Mutating a nanobody against a cyanobacterial NACHT-NTPase domain protein

The target is a NACHT-NTPase and P-loop NTPases N-terminal domain-containing protein from Cyanophyceae, possibly just one domain of it: MDPITTAIVAALASDLTKTAIKHSYNALKSAFKKKFGSDSDLVEAVNGLEKKPDSEGRKATLQEEVENTKVNDDPDILQLAQDLLNQLKDQPGGEQVITQTISHVKYAATSGTGTASIGNVTEHQASEGN

The starting binder is a nanobody of 124 residues: DVQLVESGGGLVQPGGSLRLSCAASGRTSRLFAMGWFRQAPGKEREFIGAIIVSVGITYYAVSEKGRFTISRDNSKNTLYLQMNSLRPEDTAVYYCAAGRSFDRSNPEGSMAYWGQGTLVTVSS

Computed backbone of the complex, before any changes:
């Protein structure tokens, strides 16, 4: 999953009532509207996912439109998505939501057989991000 | 357009430690994930772990059970693998990899850029 799709899917899974997350999400969506138009397939994919945030089919539609538009090559939009991910990470439970979004949770939710189990390294070693 | 160069491999005694480095250069601002893989002689390449570069969240394969630690120096675009309590079965070529996306159910398929590898030999 690319960073833009990850940011949108994780934001919609995490309850947008918090002011900082809502502002960053809206900034990203507005950038889509300015670049591609409010009636574009990309914006319609975002609108569709907003209506059913846990729909795997609508997540896949958004991912396809992000790929088709090559919006991952736009450095300003990419920065907006990364800013949203950082704000999500800083919220209680935010790392878990991002982790679930990246993991395609349906394997982890159904029992994890045949997939690598999610084990953190010891908590002291995992925090060394230099 | 992204180049990855591993270093720090070599011969080490069982129970020893080793830190691998991976220097990333080129268009690195587009990277979403970096990770480590290894391939032992006669075996398939296996996932060790990865880091989401913008947020620093790490993922590890179950088999690594806390002996290996991934970290990254943002200022130098350098990924590290700290390996402790090394065993002869850790002998492998270790690869750094990077991608513009990441899927935890298919970490190898997420990686578009690969280093040439560095050999780690754990021998008594």
């Amino acid at each position: 999953m690319d960073p833009i799709t990850t940011a949108i899917v994780a934001a919609l899974a995490s309850d947008l009532t918090k002011t900082a997350i809502k502002h960053s999400y809206n900034a990203l969506k507005s950038a889509f509207k300015k670049k591609f138009g409010s009636d574009s397939d990309l914006v319609e994919a975002v609108n569709g996912l907003e209506k059913k945030p846990d729909s795997e089919g609508r997540k896949a539609t958004l991912q396809e439109e992000v790929e088709n538009t090559k919006v991952n090559d736009d450095p300003d939009i990419l920065q907006l998505a990364q800013d949203l991910l950082n704000q999500l990470k800083d919220q209680p439970g935010g790392e878990q939501v991002i982790t679930q979004t990246i993991s395609h949770v349906k394997y982890a939710a159904t029992s994890g057989t045949g997939t690598a189990s999610i084990g953190n390294v010891t908590e002291h070693q995992a925090s060394e991000g230099n | 357009d992204v180049q990855l160069v591993e270093s720090g491999g070599g011969l080490v005694q069982p129970g020893g430690s080793l830190r691998l480095s991976c220097a990333a250069s080129g268009r690195t601002s587009r990277l979403f994930a970096m990770g480590w893989f290894r391939q032992a002689p006669g075996k398939e390449r296996e996932f060790i772990g990865a880091i989401i570069v913008s947020v620093g969240i790490t993922y590890y394969a179950v088999s690594e059970k806390g002996r290996f630690t991934i970290s990254r120096d943002n200022s130098k675009n350098t990924l590290y693998l700290q390996m402790n309590s090394l065993r002869p079965e850790d002998t492998a070529v270790y690869y750094c990899a990077a991608g513009r996306s990441f899927d935890r159910s298919n970490p190898e398929g997420s990686m578009a850029y690969w280093g040439q590898g560095t050999l780690v030999t754990v021998s008594s």

The site is mostly helical. It offers hydrophobic side chains such as target L85 and I102, acidic ones such as D73, and the start of the target chain at M1. All three binding loops of the nanobody reach it: CDR1 with R30 and F32, CDR2 with residues from I52 to Y59, and CDR3 with residues from R100 to R104. Numbering is sequential along each chain, and mutations are always in the binder. All structures and outcomes here are computed, and none has been confirmed by experiment.

Trial 1 combines I57→K and R104→F. Binder I57 lies against target E95 and I98, and R104 against target S103. Relative to the starting design, the pair makes a far poorer predicted binder. The variant has no reliable pose, so there are no new contacts to read. Lysine may suit target I98 less well than isoleucine does, but either mutation could be responsible.

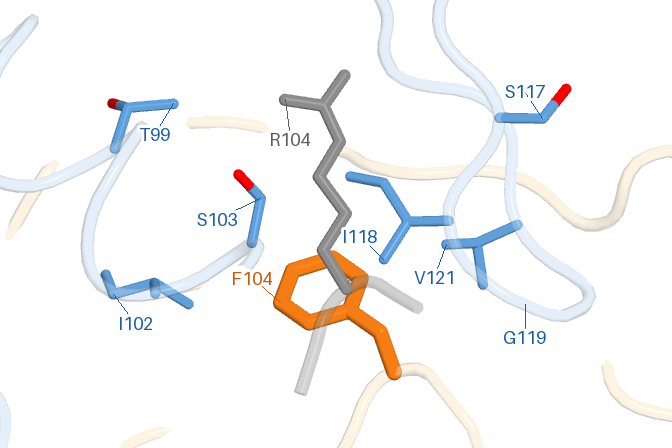
R104→F is shown near target T99, I102 and S103, with the old side chain gray, the new one orange and target residues blue. These views use one predicted model apiece and draw its polar contacts as dashes; the text follows the consensus of the predictions, so the two can differ.

Trial 2 tries F32→V and S105→Y. The F32 ring rests on target P3, T6 and I102, while S105 has no steady partner. Following these mutations, the target is expected to be bound far worse than by the starting design. No dependable pose emerges. Valine may be too small to span the surface under the ring, though the tyrosine could also contribute.

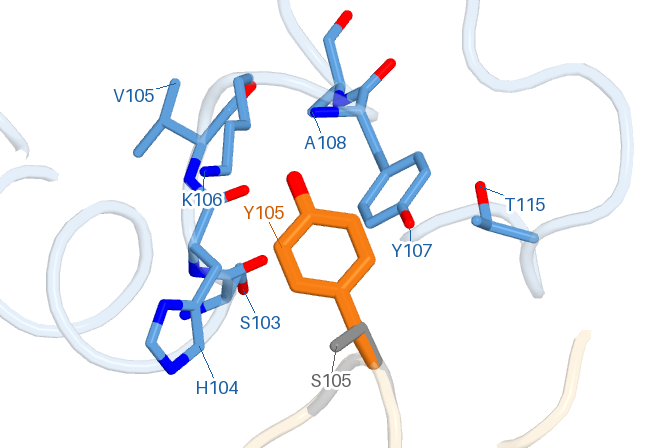
S105→Y is overlaid on the earlier pose, near target S103, V105 and Y107.

Trial 3 makes F32→Q alone, replacing the same ring on target P3, T6 and I102. Relative to the starting design, this variant is predicted to bind far worse. It cannot be placed with confidence, and here the loss belongs to one position. A flexible, polar amide is probably a poor substitute for a broad hydrophobic face joining two distant stretches of the target chain.

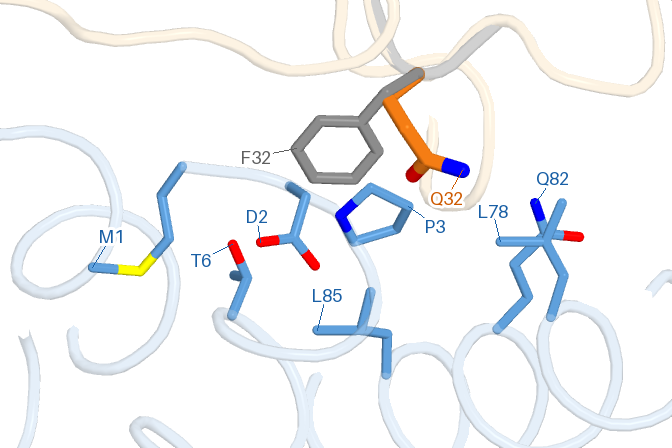
F32→Q is overlaid on the earlier pose, near target P3, T6 and L85.

Trial 4 pairs F102→Y with R104→P in CDR3. Binder F102 makes a backbone-to-backbone hydrogen bond with target M1 and touches target I102, while R104 meets target S103. These mutations raise predicted affinity, and both are carried forward. In a shifted pose, Y102 keeps the backbone bond but leaves target I102, and P104 covers both target I102 and S103. Proline may help by offering compact nonpolar surface and stiffening the loop, although neither mutation is tested alone.

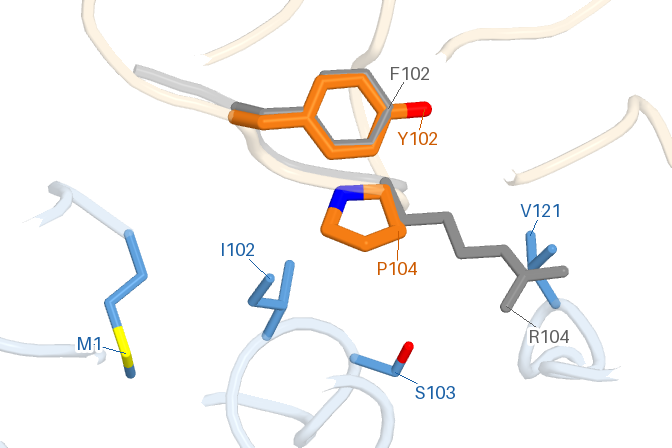
R104→P and F102→Y are shown with target M1, I102, S103 and V121.

Trial 5 introduces T58→Q and S101→R. Binder T58 only grazes target Q125 and A126, and S101 sits against target D2. Relative to the best design so far, the pair makes a far poorer binder in the prediction. The nanobody adopts a different pose, with Q58 on target G119 and R101 just brushing target Q79. Arginine might seem a natural partner for acidic target D2, but it may be too bulky here, and the glutamine's part is unknown.

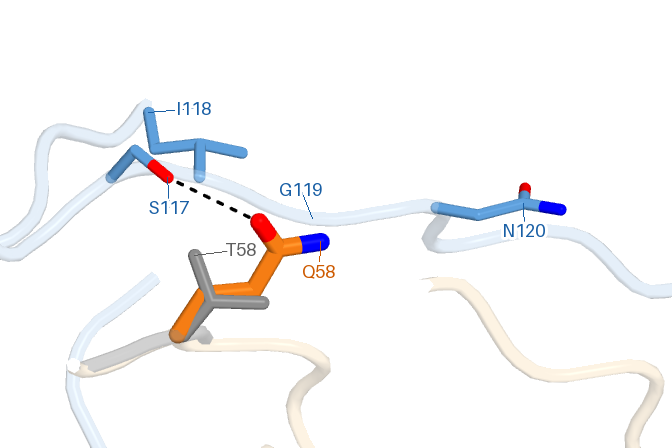
T58→Q is shown with target S117, I118, G119 and N120.

Trial 6 makes S29→L and L31→I in CDR1, where both old residues only skim target Q82. Following these mutations, the target is expected to be bound better than by the best design so far, and both are kept. The pose shifts, L29 settles on target P75 and L78, and binder Y59 loses its contact with target I102. I31 still hardly reaches target Q82. The new hydrophobic packing at position 29 is a plausible explanation, though the pair is not separated.

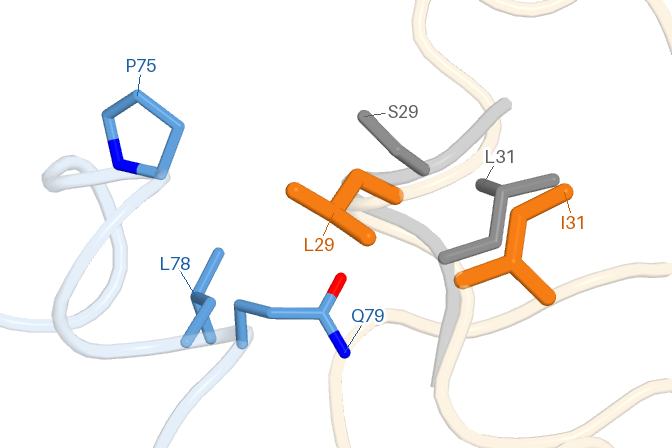
S29→L and L31→I are shown with target P75, L78 and Q79.

Trial 7 tries L29→S and S105→L. Binder L29 covers target P75 and L78, and S105 by now touches target Y107. Relative to the best design so far, this variant is predicted to bind worse. The pose moves, S29 returns to skimming target Q82, and L105 finds no steady partner. This fits a benefit from hydrophobic bulk at position 29, but contact is lost at both positions.

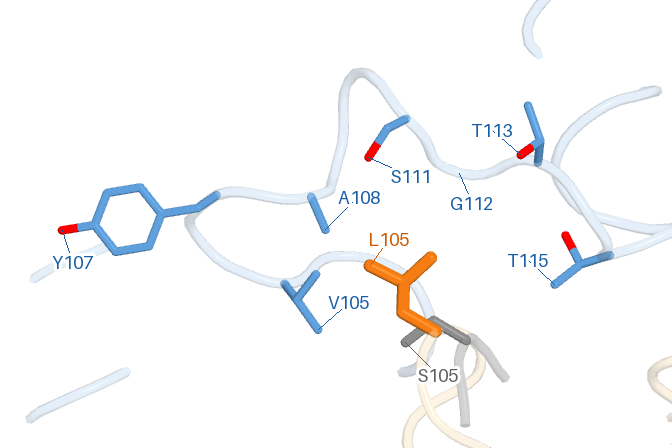
S105→L is shown with target V105, Y107 and A108.

Trial 8 combines V55→E and S101→L. Binder V55 nestles against target L85, N86 and K89, with a backbone hydrogen bond to that lysine, and S101 touches target D2. These mutations sharply lower predicted affinity. No trustworthy pose remains. Burying a charge beside target L85 could be costly even with a lysine nearby, and leucine could crowd position 101, as arginine may have done.

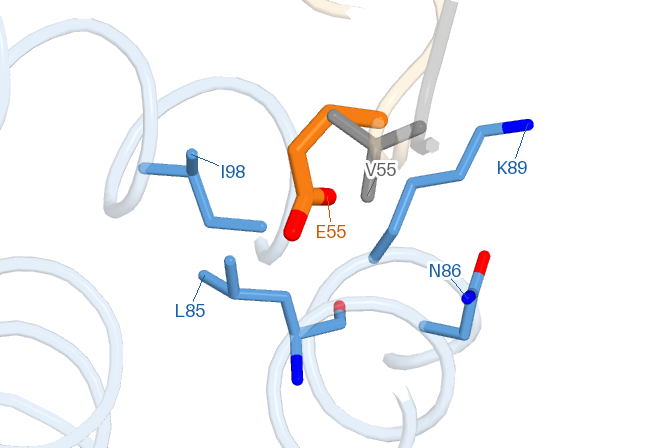
V55→E is overlaid on the earlier pose, near target L85, N86 and K89.

Trial 9 makes Y102→I and P104→H. Binder Y102 holds the backbone bond to target M1, and P104 lies on target I102 and S103. Relative to the best design so far, the pair makes a far poorer predicted binder. Yet those contacts survive, and the new isoleucine also reaches target I102. As the pose shifts, binder F32 gains target D2 and L85, while L29 loses target P75 and Y59 loses target T99. A change in loop shape may be involved, but the contacts do not explain so large a drop.

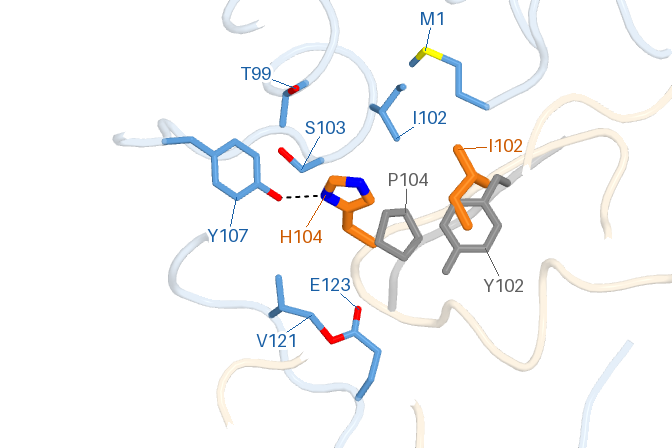
P104→H and Y102→I are shown with target M1, I102 and S103.

Trial 10 tests L29→F and Y102→W. Binder L29 rests on target P75 and L78, and Y102 bonds to the backbone of target M1. Following these mutations, the target is expected to be bound about as well as by the best design so far, so neither is adopted. Both new residues keep the same partners. In the shifted pose, binder F32 trades target I102 for D2, and target T99 meets binder I57 instead of Y59. A backbone bond needs no particular side chain, which may be why another aromatic residue is tolerated at binder position 102.

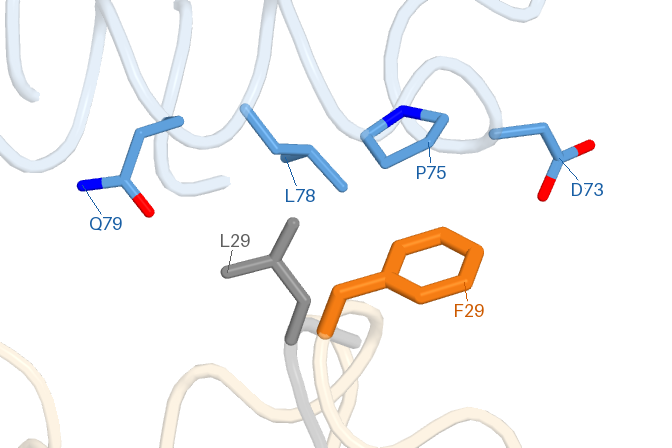
L29→F is shown with target D73, P75, L78 and Q79.

Trial 11 isolates L29→F, replacing the leucine on target P75 and L78. Relative to the best design so far, this variant is predicted to bind about the same, and leucine stays. Phenylalanine covers the same residues after a shift in pose, suggesting that leucine already supplies enough hydrophobic surface. Comparison with trial 10 also suggests that Y102→W makes little difference.

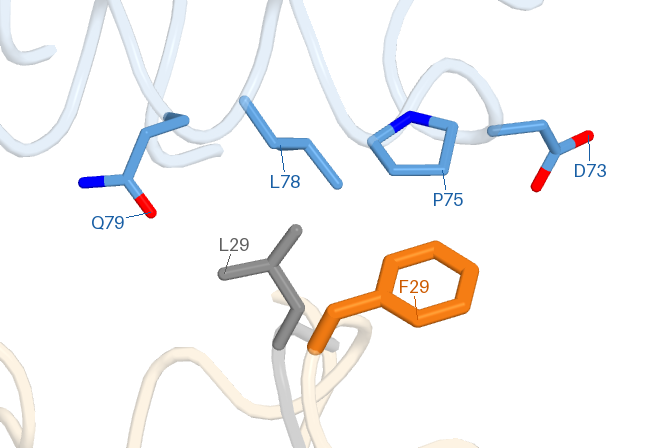
L29→F is shown beside target P75 and L78, with D73 and Q79 also drawn.

Trial 12 makes R30→Y. Binder R30 forms a salt bridge with target D73 in the starting design, but has no steady contact in the best design so far. This mutation raises predicted affinity and is carried forward. Y30 hydrogen-bonds to the backbone of target D73 and lies against target D73 and L78, while the accompanying shift costs binder V55 its backbone bond to target K89. Tyrosine probably suits this spot because it offers both a ring for packing and a polar group for hydrogen bonding.

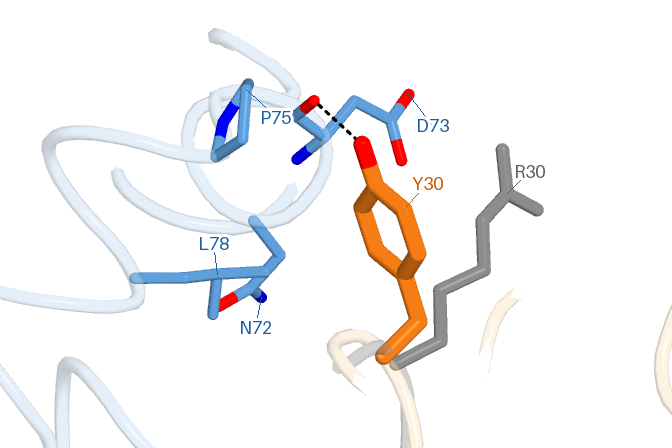
R30→Y is shown with target N72, D73, P75 and L78.

Trial 13 pairs F32→I with T58→H. Binder F32 still rests on target P3, T6 and I102, and T58 has no steady partner. Relative to the best design so far, the pair makes a far poorer predicted binder. No reliable pose is found. Histidine may contribute, but alongside the valine and glutamine results, this suggests that position 32 needs the ring's size or flat shape as well as hydrophobicity.

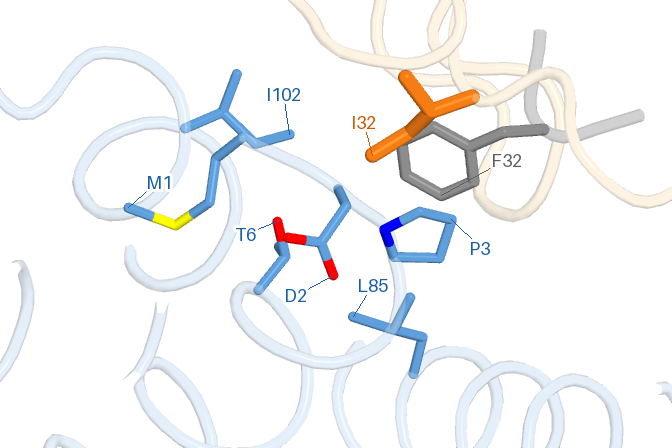
F32→I is shown with target P3, T6 and I102.

Trial 14 tries Y59→M. Binder Y59 leans on target T99 and hydrogen-bonds to its backbone. Following this mutation, the target is expected to be bound about as well as by the best design so far, and tyrosine stays. In a shifted pose, M59 lacks the hydrogen bond but touches both target T99 and I102. The added nonpolar contact may offset the lost bond.

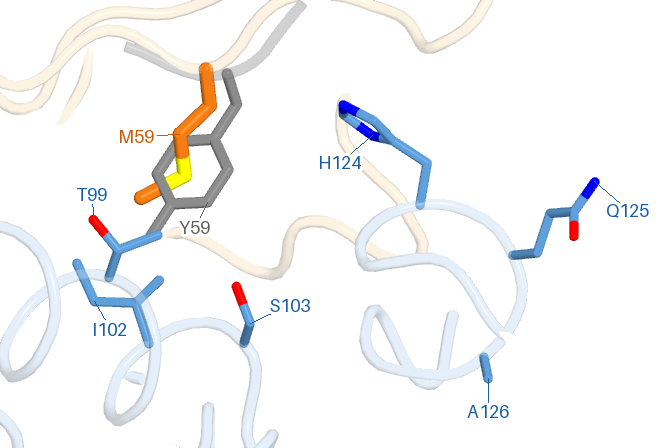
Y59→M is shown with target T99, I102 and H124.

Trial 15 combines Y30→G and A112→D. Binder Y30 lies on target D73 and L78 and bonds to the aspartate's backbone, while A112 makes no steady contact. Relative to the best design so far, this variant is predicted to bind worse. The pose shifts, G30 scarcely reaches target L78, and D112 has no steady partner, although binder F32 gains target D2. Losing the tyrosine is the likely cause, in line with trial 12, but the added charge cannot be excluded.

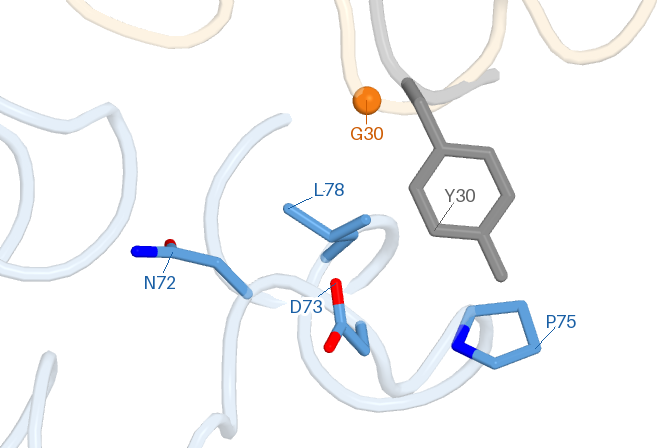
Y30→G is shown with target N72, D73, P75 and L78.

The best design overall comes from trial 12 and carries S29→L, R30→Y, L31→I, F102→Y and R104→P. It is predicted to bind far better than the starting design, and its interface is modelled with confidence.

Its sequence is: DVQLVESGGGLVQPGGSLRLSCAASGRTLYIFAMGWFRQAPGKEREFIGAIIVSVGITYYAVSEKGRFTISRDNSKNTLYLQMNSLRPEDTAVYYCAAGRSYDPSNPEGSMAYWGQGTLVTVSS

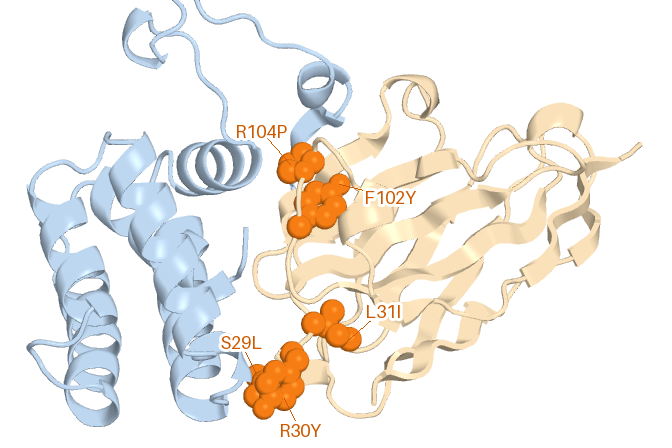
The whole final complex is shown with the target pale blue, the binder pale orange and the side chains that differ from the start as orange spheres.

For this target, the predictions favor hydrophobic and aromatic packing supported by hydrogen bonds to the target's backbone. In CDR1, that means leucine or phenylalanine at 29 near target P75, tyrosine at 30 against target D73 and L78, and phenylalanine at 32 across target P3, T6 and I102. In CDR2, the favored design keeps I52 on target I102, V55 on target L85, N86 and K89, and I57 on target E95 and I98, with tyrosine or methionine serving at 59 beside target T99. In CDR3, it keeps the salt bridge from R100 to target D73, a small serine at 101, an aromatic residue at 102 whose backbone bonds to target M1, and proline at 104 over target I102 and S103. Binder I52 and R100 are never varied, so their value is inferred from contacts alone.

The predictions argue most clearly against smaller or polar replacements for binder F32. They also discourage charges at binder positions 55 and 57, bulk at 101, very small residues at 29 and 30, and isoleucine at 102 together with histidine at 104, although each of these warnings rests on paired mutations.